A Nanobody Against a NIPSNAP Family Protein from Microbacteriaceae

The target is a NIPSNAP family protein from Microbacteriaceae; the stretch used here may be one domain of it. The binder is a nanobody, a single antibody domain that recognizes its target mainly through three loops, CDR1, CDR2 and CDR3. Residues are numbered sequentially along each chain as shown.

Target sequence: MITIHLRYQIDPEQLDTFTEYGRRWIRLVNRLGGDHHGYFLPAEGDNDEAFALFSFPSLAAYEQYRRAAETDQECIDAYELVRGTGCIVRFERRFQTPLFGDAAVMGEPA

Starting nanobody: QVQLQESGGGLVQSGGSLRLSCAASRNDVRFYHMGWYRQAPGNQRELVASINDDGSTYYVDSVKGRFTISRDIAENTVYLQMNSLNPEDTAVYYCKGKRALRRGIRSYWGKGTQVTVSS

Predicted complex (target, then binder):
């Protein structure tokens, strides 16, 4: 299991555009074999910092996802949402082994 | 501290061309993103075209195929080539530069240059 950690610097004036970008990529990563853990948008403090986390079973699975995204029309459309707009200033990608917490009170109905 | 100066505006007949330039007052200030905006009388200022530091571009639909944004990194200057102009392109054109700081984005506006397209 490998988790991809994206740290973004974004344009605060384009937060709505970035939110839609994140909404699309949550679905697209999940459709293309990943497990998306969410986007984390600015709230308090720095207004230009965001994060995303998602996992794949292996680096090989992640590379297959990257290749598939290059020709997938919905992925292309998602990239075009921000292309040339300055919405995403820069990002950093890290590959990490996840350590998830133990489930507490799993399976109890609401 | 850093100022943006537009040039190249003027009067042109319909179907004509103009090339706008926007130069930064200093070469040691880099913008990760630059754009051209325009404002016609009675309207809000609107984006026309923009360019990132990686060379990728964005155009609004009304100018696609007619306008081309480009930049010269060495001169710290951005250009807007405007072809096939029509009277609806008449506006004050503003240059905007965005600078990424360690925390935050800082925007700089030029003072504008008039473009008038006569029929």
């Amino acid at each position: 299991m490998i988790t991809i950690h994206l740290r973004y610097q974004i344009d605060p004036e384009q937060l709505d555009t970035f939110t839609e970008y994140g909404r699309r990529w949550i679905r697209l990563v999940n459709r293309l074999g990943g497990d998306h853990h969410g986007y984390f948008l600015p709230a308090e403090g720095d207004n230009d910092e965001a994060f995303a986390l998602f996992s794949f079973p292996s680096l090989a699975a992640y590379e297959q996802y990257r290749r598939a995204a290059e020709t997938d029309q919905e992925c292309i459309d998602a990239y075009e949402l921000v292309r040339g707009t300055g919405c995403i200033v820069r990002f950093e990608r890290r590959f990490q082994t996840p350590l998830f917490g133990d489930a507490a009170v799993m399976g109890e109905p609401a | 501290q850093v100022q943006l100066q537009e040039s190249g505006g003027g009067l042109v007949q319909s179907g004509g061309s103009l090339r706008l330039s926007c130069a930064a007052s200093r070469n040691d200030v880099r913008f990760y993103h630059m754009g051209w905006y325009r404002q016609a009388p009675g309207n809000q200022r609107e984006l026309v075209a923009s360019i990132n530091d990686d060379g990728s571009t964005y155009y609004v639909d009304s100018v696609k195929g007619r306008f081309t944004i480009s930049r010269d990194i060495a001169e710290n200057t951005v250009y807007l080539q405007m072809n096939s102009l029509n009277p609806e392109d008449t506006a004050v054109y503003y240059c905007k530069g965005k600078r990424a700081l360690r925390r935050g984005i800082r925007s700089y506006w030029g003072k504008g240059t008039q473009v008038t397209v006569s029929s």

Structures, and verdicts on whether an edit strengthens, weakens or preserves binding, are all computed; none is measured.

In the starting model, CDR1 and CDR2 cover the target segment Arg83 to Gly86. Binder Tyr32 and His33 hydrogen-bond to the backbone there and pack on it, as does binder Asn52, while binder Ser50 hydrogen-bonds to the backbone of target Gly84. Binder Ser56 and Tyr58 pack nearby. CDR3 faces a more acidic region: binder Lys96, Lys98 and Arg103 form salt bridges with target Glu13, Asp11 and Asp46. The backbones of binder Leu101 and Gly104 hydrogen-bond to target Gln9 and Asp48, and binder Ile105 packs on target Pro12.

Each design below is built from the running best, which at first is this starting nanobody.

1. Entry for histidine 33 to serine with tyrosine 58 to histidine; relative to the running best, binding is predicted to deteriorate. The running best is unchanged. His33, in CDR1, hydrogen-bonds to the backbone of target Thr85 and Gly86 and packs on both; Tyr58, in CDR2, packs on target Gly84 and Thr85. The model does not settle on a reliable placement for the edited binder, so its new contacts cannot be read. A likely reason is the loss of aromatic surface, since serine is much smaller than histidine, and histidine is smaller than tyrosine. The two effects cannot be separated.

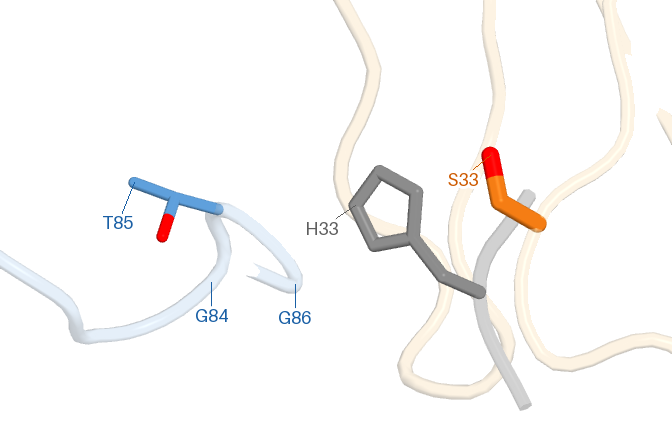
Histidine 33 to serine, with the old side chain in gray, the new one in orange and target residues Gly84, Thr85 and Gly86 in blue. Here and below, any dashes link polar atoms that lie close in one sampled model; the discussion ignores those that don't recur across predictions.

2. Once histidine 33 to phenylalanine and asparagine 52 to glutamine are introduced, the binder becomes, by prediction, a tighter binder. Both edits are carried forward. Phe33 gives up the hydrogen bonds of His33 but still packs on target Thr85 and Gly86. In CDR2, Asn52 packs on target Gly84 and hydrogen-bonds to the backbone of Gly86; Gln52 packs on both glycines and hydrogen-bonds to the backbone of Gly84, Gly86 and Ile88. Glutamine's extra length probably helps it reach more of this segment, though the share owed to each edit is unknown.

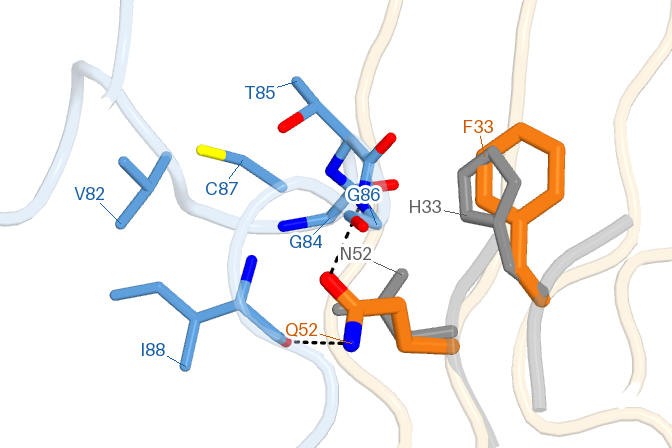
Asparagine 52 to glutamine and histidine 33 to phenylalanine, beside target residues Val82 and Gly84 to Ile88.

3. Relative to the running best, phenylalanine 33 to histidine with glutamine 52 to serine is predicted to bind much worse. Neither edit is kept. Before the change, Phe33 packs on target Thr85 and Gly86, while Gln52 packs on Gly84 and Gly86 and hydrogen-bonds along the backbone as far as Ile88. The edited complex has no dependable modelled arrangement, so the replacement contacts remain unknown. Serine is probably too short to do the work of glutamine at position 52, but the return to histidine at position 33 may contribute as well.

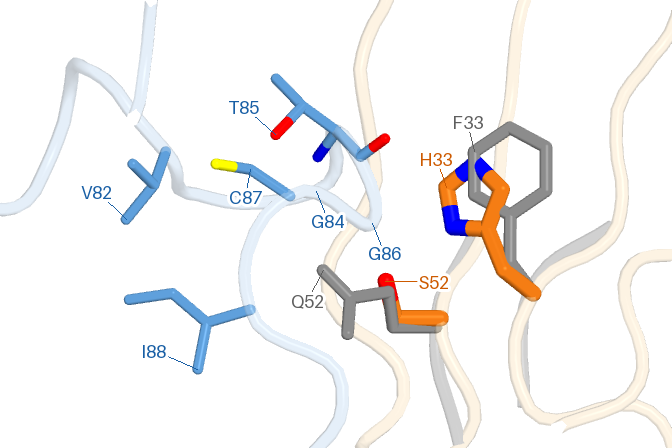
Glutamine 52 to serine and phenylalanine 33 to histidine, beside target residues Val82 and Gly84 to Ile88.

4. Entry for phenylalanine 33 to tyrosine with aspartate 53 to leucine; relative to the running best, binding is predicted to deteriorate badly. The running best stays in place. Phe33 packs on target Thr85 and Gly86, whereas Asp53, also in CDR2, has no lasting contact with the target. Again the model gives no trustworthy placement to interpret. Tyrosine keeps the aromatic ring but adds a polar hydroxyl, which may suit this packing position less well. Leucine 53 replaces a charged side chain with a greasy one, and its part in the result cannot be excluded.

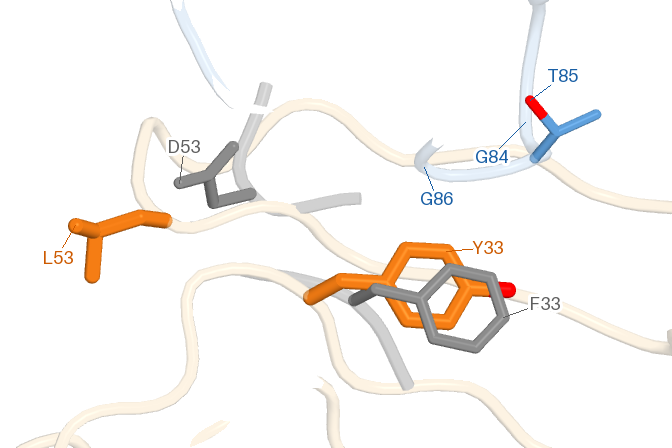
Phenylalanine 33 to tyrosine and aspartate 53 to leucine, with target residues Gly84, Thr85 and Gly86.

5. Once glutamine 52 to leucine and serine 107 to tyrosine are introduced, the binder becomes, by prediction, a tighter binder. Both edits join the running best. Leu52 loses the hydrogen bonds of Gln52 but keeps its packing on target Gly84 and Gly86. In CDR3, Ser107 has no steady target contact, while Tyr107 hydrogen-bonds to target Asp11 and packs on Glu13. Some contacts elsewhere disappear, including Phe33 packing on Gly86 and Ile105 packing on Val89. The new contacts of the larger, aromatic Tyr107 may outweigh these losses, but the two edits are not separated.

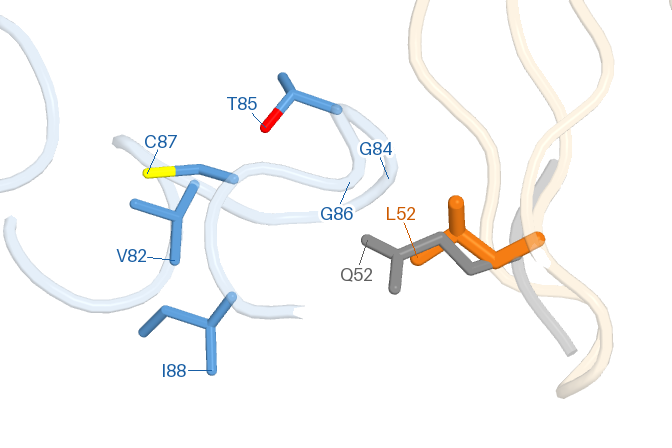
Glutamine 52 to leucine, beside target residues Val82 and Gly84 to Ile88.

6. Relative to the running best, alanine 100 to valine with glycine 104 to arginine is predicted to bind worse. Both edits are dropped. These CDR3 positions differ in role: Ala100 only skims target Gln9, Val89 and Arg90, while the backbone of Gly104 hydrogen-bonds to target Asp48. Val100 remains a marginal neighbor, and Arg104 loses the Asp48 bond. Tyr32 also loses its contacts with Gly86, although Ser56, Arg103 and Ile105 gain some elsewhere. The bulk of arginine in place of glycine may disturb the loop.

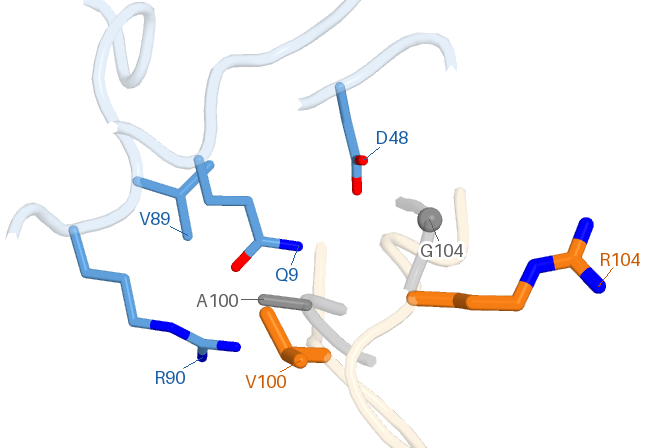
Alanine 100 to valine and glycine 104 to arginine, near target residues Gln9, Asp48, Val89 and Arg90.

7. Entry for leucine 52 to isoleucine with tyrosine 107 to glutamine; relative to the running best, binding is predicted to deteriorate badly. The running best is retained. Leu52 packs on target Gly84 and Gly86, but Ile52 packs on Gly84 alone. Tyr107 hydrogen-bonds to target Asp11 and packs on Glu13; Gln107 has only a hydrogen bond to Glu13. Tyr32 also loses its hydrogen bond to the backbone of Gly86, while Ser56 gains packing on Arg83. Losing the aromatic ring at position 107 probably matters, alongside the reduced packing at position 52.

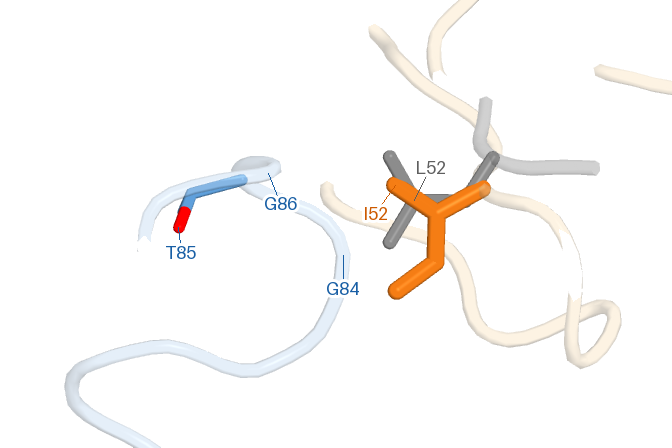
Leucine 52 to isoleucine, with target residues Gly84, Thr85 and Gly86.

8. Once serine 50 to lysine and leucine 101 to phenylalanine are introduced, the binder becomes, by prediction, a much weaker binder. Neither edit is carried forward. Ser50, in CDR2, hydrogen-bonds to the backbone of target Gly84; Lys50 merely grazes Gly84 and Thr85. At position 101, in CDR3, the backbone hydrogen bond to target Gln9 survives the edit. Tyr32 loses its contacts with Gly86 and Phe33 its packing on Thr85, despite a new salt bridge between Lys98 and Glu13. Lysine is probably too long and too charged for the place of a small serine.

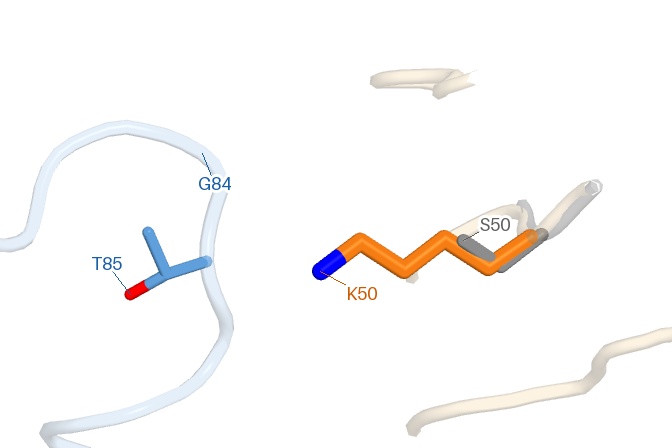
Serine 50 to lysine, with the old binder laid onto the new pose and target residues Gly84 and Thr85 shown.

9. Relative to the running best, arginine 99 to glutamate with leucine 101 to phenylalanine is predicted to bind better. Both edits are kept. Position 99, in CDR3, has no steady target contact before or after, and residue 101 keeps its backbone hydrogen bond to target Gln9. Ile105 shifts its packing from target Pro12 to Asp11, and Arg103 comes close to target Arg7, a like charge that should not help. The contacts therefore do not explain the gain. This result does show that Phe101 can be accommodated in the model, at least beside Glu99.

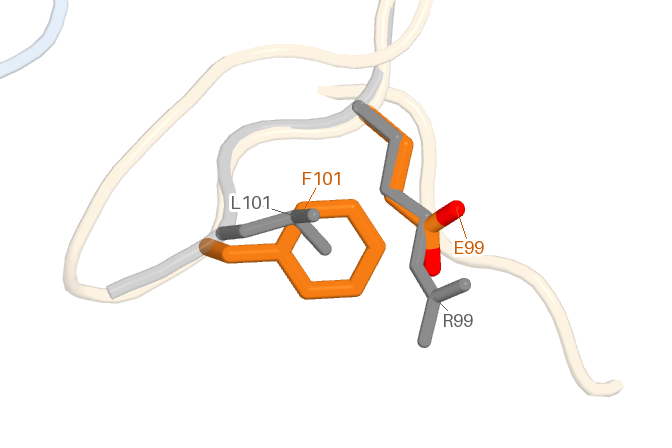
Leucine 101 to phenylalanine and arginine 99 to glutamate, with no target residue close enough to be drawn.

10. Entry for leucine 52 to isoleucine with tyrosine 107 to serine; relative to the running best, binding is predicted to deteriorate. The running best does not change. Ile52 again packs only on target Gly84, where Leu52 also covers Gly86. Ser107 has no steady target contact, so both the hydrogen bond from Tyr107 to Asp11 and its packing on Glu13 are gone. Serine is probably too small to replace tyrosine here, but the simultaneous change at position 52 leaves the blame shared.

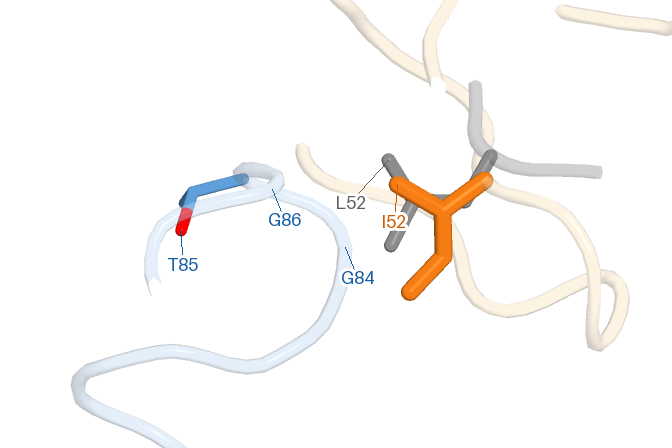
Leucine 52 to isoleucine in a later design, with target residues Gly84, Thr85 and Gly86.

11. Once serine 50 to alanine and isoleucine 51 to tyrosine are introduced, the binder becomes, by prediction, a much weaker binder. Both edits are discarded. Ser50 hydrogen-bonds to the backbone of target Gly84; Ala50, similar in size but without the hydroxyl, has only a marginal contact there. Residue 51, its CDR2 neighbor, makes no steady target contact in either form. The missing polar group probably contributes, though the much bulkier Tyr51 could also disturb the binder itself.

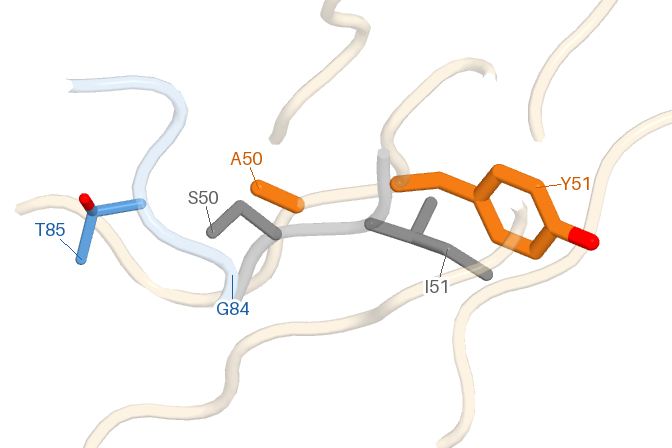
Serine 50 to alanine and isoleucine 51 to tyrosine, near target residues Gly84 and Thr85.

12. Relative to the running best, tyrosine 32 to phenylalanine with serine 50 to valine is predicted to bind much worse. The running best remains as it was. Tyr32, in CDR1, hydrogen-bonds to the backbone of target Gly86 and packs on Gly86 and Val89; Phe32 keeps only the packing on Val89. Val50 loses the hydrogen bond of Ser50 to Gly84. Phe33 and Tyr58 also stop packing on Thr85, while Lys98 and Ile105 gain contacts with Glu13 and Pro12. Both edits remove a hydroxyl, a plausible cause that does not divide the loss between them.

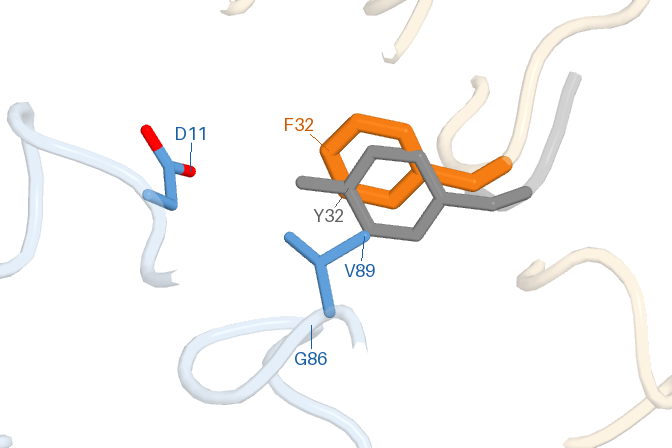
Tyrosine 32 to phenylalanine, with target residues Asp11, Gly86 and Val89.

13. Entry for isoleucine 51 to asparagine with alanine 100 to leucine; relative to the running best, binding is predicted to deteriorate badly. Neither edit survives. Residue 51 still makes no steady target contact, while Leu100 packs on target Val89, which Ala100 only skims. That gain accompanies the loss of three hydrogen bonds: from Tyr32 to the backbone of Gly86, and from the backbones of Phe101 and Gly104 to Gln9 and Asp48. The larger Leu100 may displace its surroundings, but Asn51 could share responsibility.

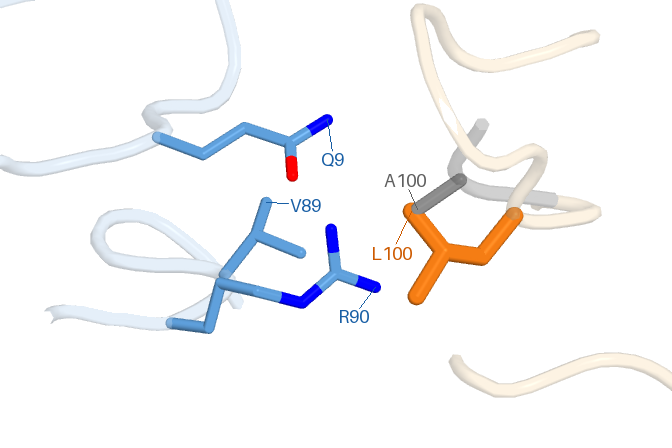
Alanine 100 to leucine, near target residues Gln9, Val89 and Arg90.

14. Once serine 50 to methionine and serine 56 to asparagine are introduced, the binder becomes, by prediction, a much weaker binder. The running best is kept. Met50 packs on target Thr85 but lacks the hydrogen bond of Ser50 to the backbone of Gly84. Ser56, at the edge of CDR2, lies loosely against Arg83 and Gly84, and Asn56 has no lasting contact. Tyr32 and Phe33 lose contacts with Gly86 and Thr85, while Lys98 and Ile105 gain some. Methionine's greater size and lack of a hydroxyl probably suit position 50 poorly.

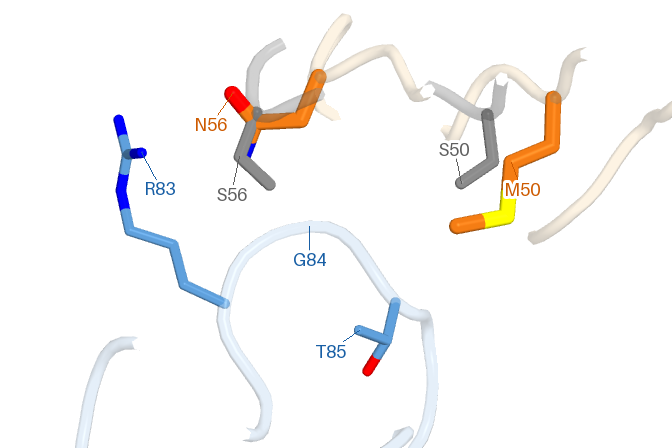
Serine 50 to methionine and serine 56 to asparagine, beside target residues Arg83, Gly84 and Thr85.

15. Relative to the running best, threonine 57 to tryptophan with glycine 104 to tyrosine is predicted to bind much worse. Both edits are set aside. The backbone of residue 57, in CDR2, hydrogen-bonds to target Arg83 before and after, and Trp57 adds packing on that arginine. The backbone hydrogen bond from residue 104 to target Asp48 also persists. The listed contacts thus fail to account for the decline; strain from two much larger side chains is possible, but unproven.

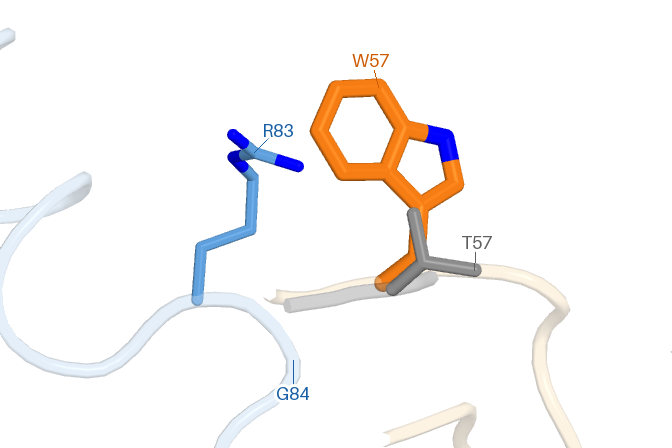
Threonine 57 to tryptophan, with target residues Arg83 and Gly84.

16. Entry for isoleucine 105 to leucine with tyrosine 107 to phenylalanine; relative to the running best, binding is predicted to deteriorate badly. The running best carries on unaltered. Both positions lie in CDR3. Leu105 keeps the packing of Ile105 on target Asp11 and adds Val89. Phe107 still packs on Glu13 but, without a hydroxyl, loses the hydrogen bond of Tyr107 to Asp11. Tyr32 also loses its contacts with Gly86. The missing hydroxyl is a plausible contributor, although the edit at position 105 is not ruled out.

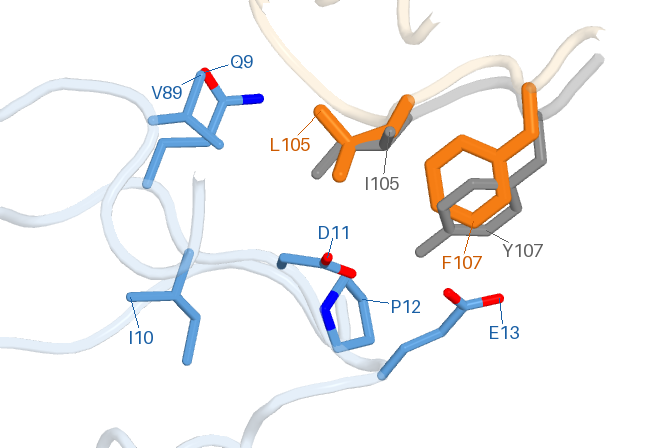
Isoleucine 105 to leucine and tyrosine 107 to phenylalanine, near target residues Gln9 to Glu13 and Val89.

17. Once phenylalanine 101 to glutamine and tyrosine 107 to histidine are introduced, the binder becomes, by prediction, a much weaker binder. Neither edit is adopted. Gln101 retains the backbone hydrogen bond to target Gln9. His107, however, only brushes Glu13 and loses the hydrogen bond of Tyr107 to Asp11. New contacts from Gly104 to Gln9 and from Ile105 to Val89 do not rescue the prediction. Histidine's smaller ring may be a poor substitute for tyrosine, while the switch from aromatic to polar at position 101 may also cost something.

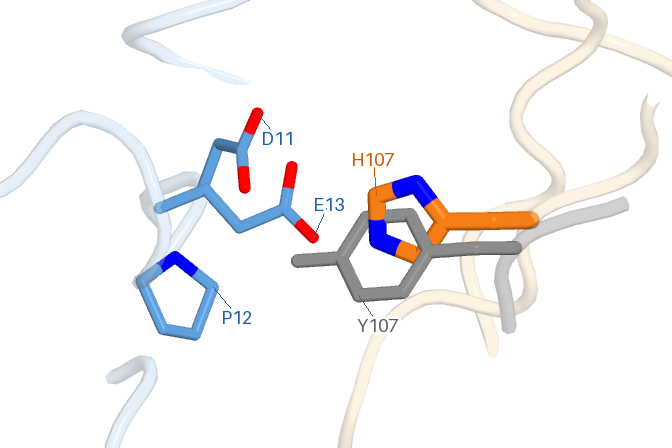
Tyrosine 107 to histidine, with target residues Asp11, Pro12 and Glu13.

18. Relative to the running best, leucine 52 to serine with alanine 100 to isoleucine is predicted to bind much worse. The running best is left intact. Leu52 packs on target Gly84 and Gly86, whereas Ser52 touches the segment only lightly. Ile100 gains packing on Val89, and Ile105 and Tyr107 gain contacts too, but the backbones of Phe101 and Gly104 lose their hydrogen bonds to Gln9 and Asp48. The small, polar Ser52 probably cannot supply the packing of leucine, though the larger residue at position 100 may add to the loss.

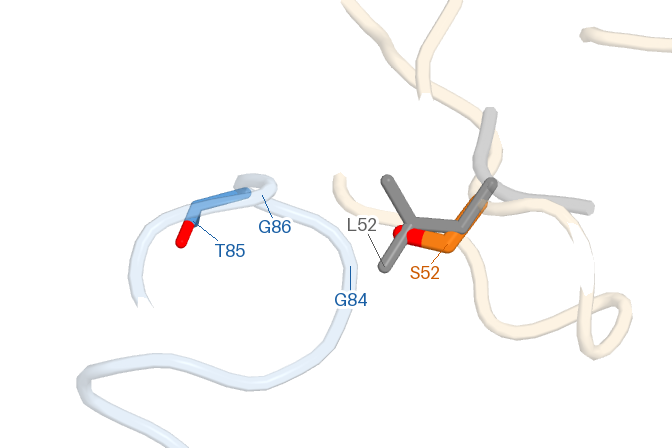
Leucine 52 to serine, with target residues Gly84, Thr85 and Gly86.

The overall best is the design from paragraph 9. It differs from the starting nanobody at five positions: phenylalanine 33, leucine 52, glutamate 99, phenylalanine 101 and tyrosine 107. It is predicted to bind far better than the start, and its modelled interface is confident.

Final nanobody: QVQLQESGGGLVQSGGSLRLSCAASRNDVRFYFMGWYRQAPGNQRELVASILDDGSTYYVDSVKGRFTISRDIAENTVYLQMNSLNPEDTAVYYCKGKEAFRRGIRYYWGKGTQVTVSS

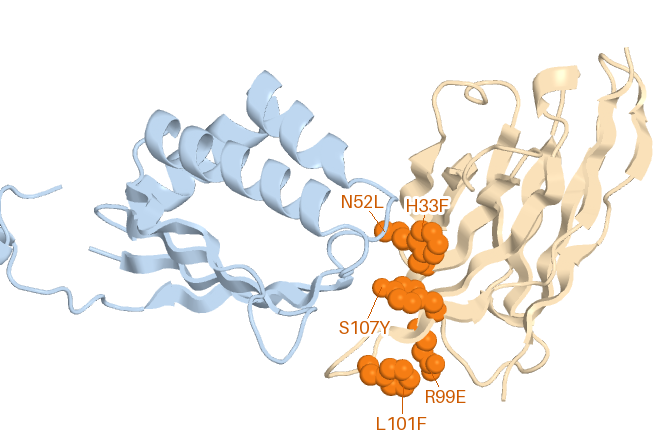
The whole final complex, with the target in pale blue, the binder in pale orange and the side chains that differ from the start as orange spheres.

What this target wants from a binder, as far as the predictions show, is a close fit over Arg83 to Gly86 and a polar, partly basic CDR3 beside Asp11, Glu13, Asp46 and Asp48. On the first surface, they favor phenylalanine at binder position 33 and leucine at 52; isoleucine and serine at 52 appear only in weaker designs. Serine at 50 is best left alone: lysine, alanine, valine and methionine all lose its hydrogen bond and all accompany large predicted declines. Tyrosine at 32 also looks worth keeping, though its replacement was tested only alongside a change at 50.

In CDR3, the predictions favor tyrosine at 107, which combines an aromatic ring with a hydroxyl; glutamine, serine, phenylalanine and histidine all fare worse in company with other edits. Small residues seem preferable at 100 and 104, where every larger replacement belongs to a weaker design. Lys96, Lys98 and Arg103 offer charges opposite to the target's acidic residues, but were never varied. The pair glutamate 99 and phenylalanine 101 is favored without a clear contact-based reason. Above all, an added contact is no guarantee of a better prediction: several larger side chains gain packing while hydrogen bonds elsewhere disappear. Because the edits came in pairs, these preferences are guides rather than proven single-residue effects.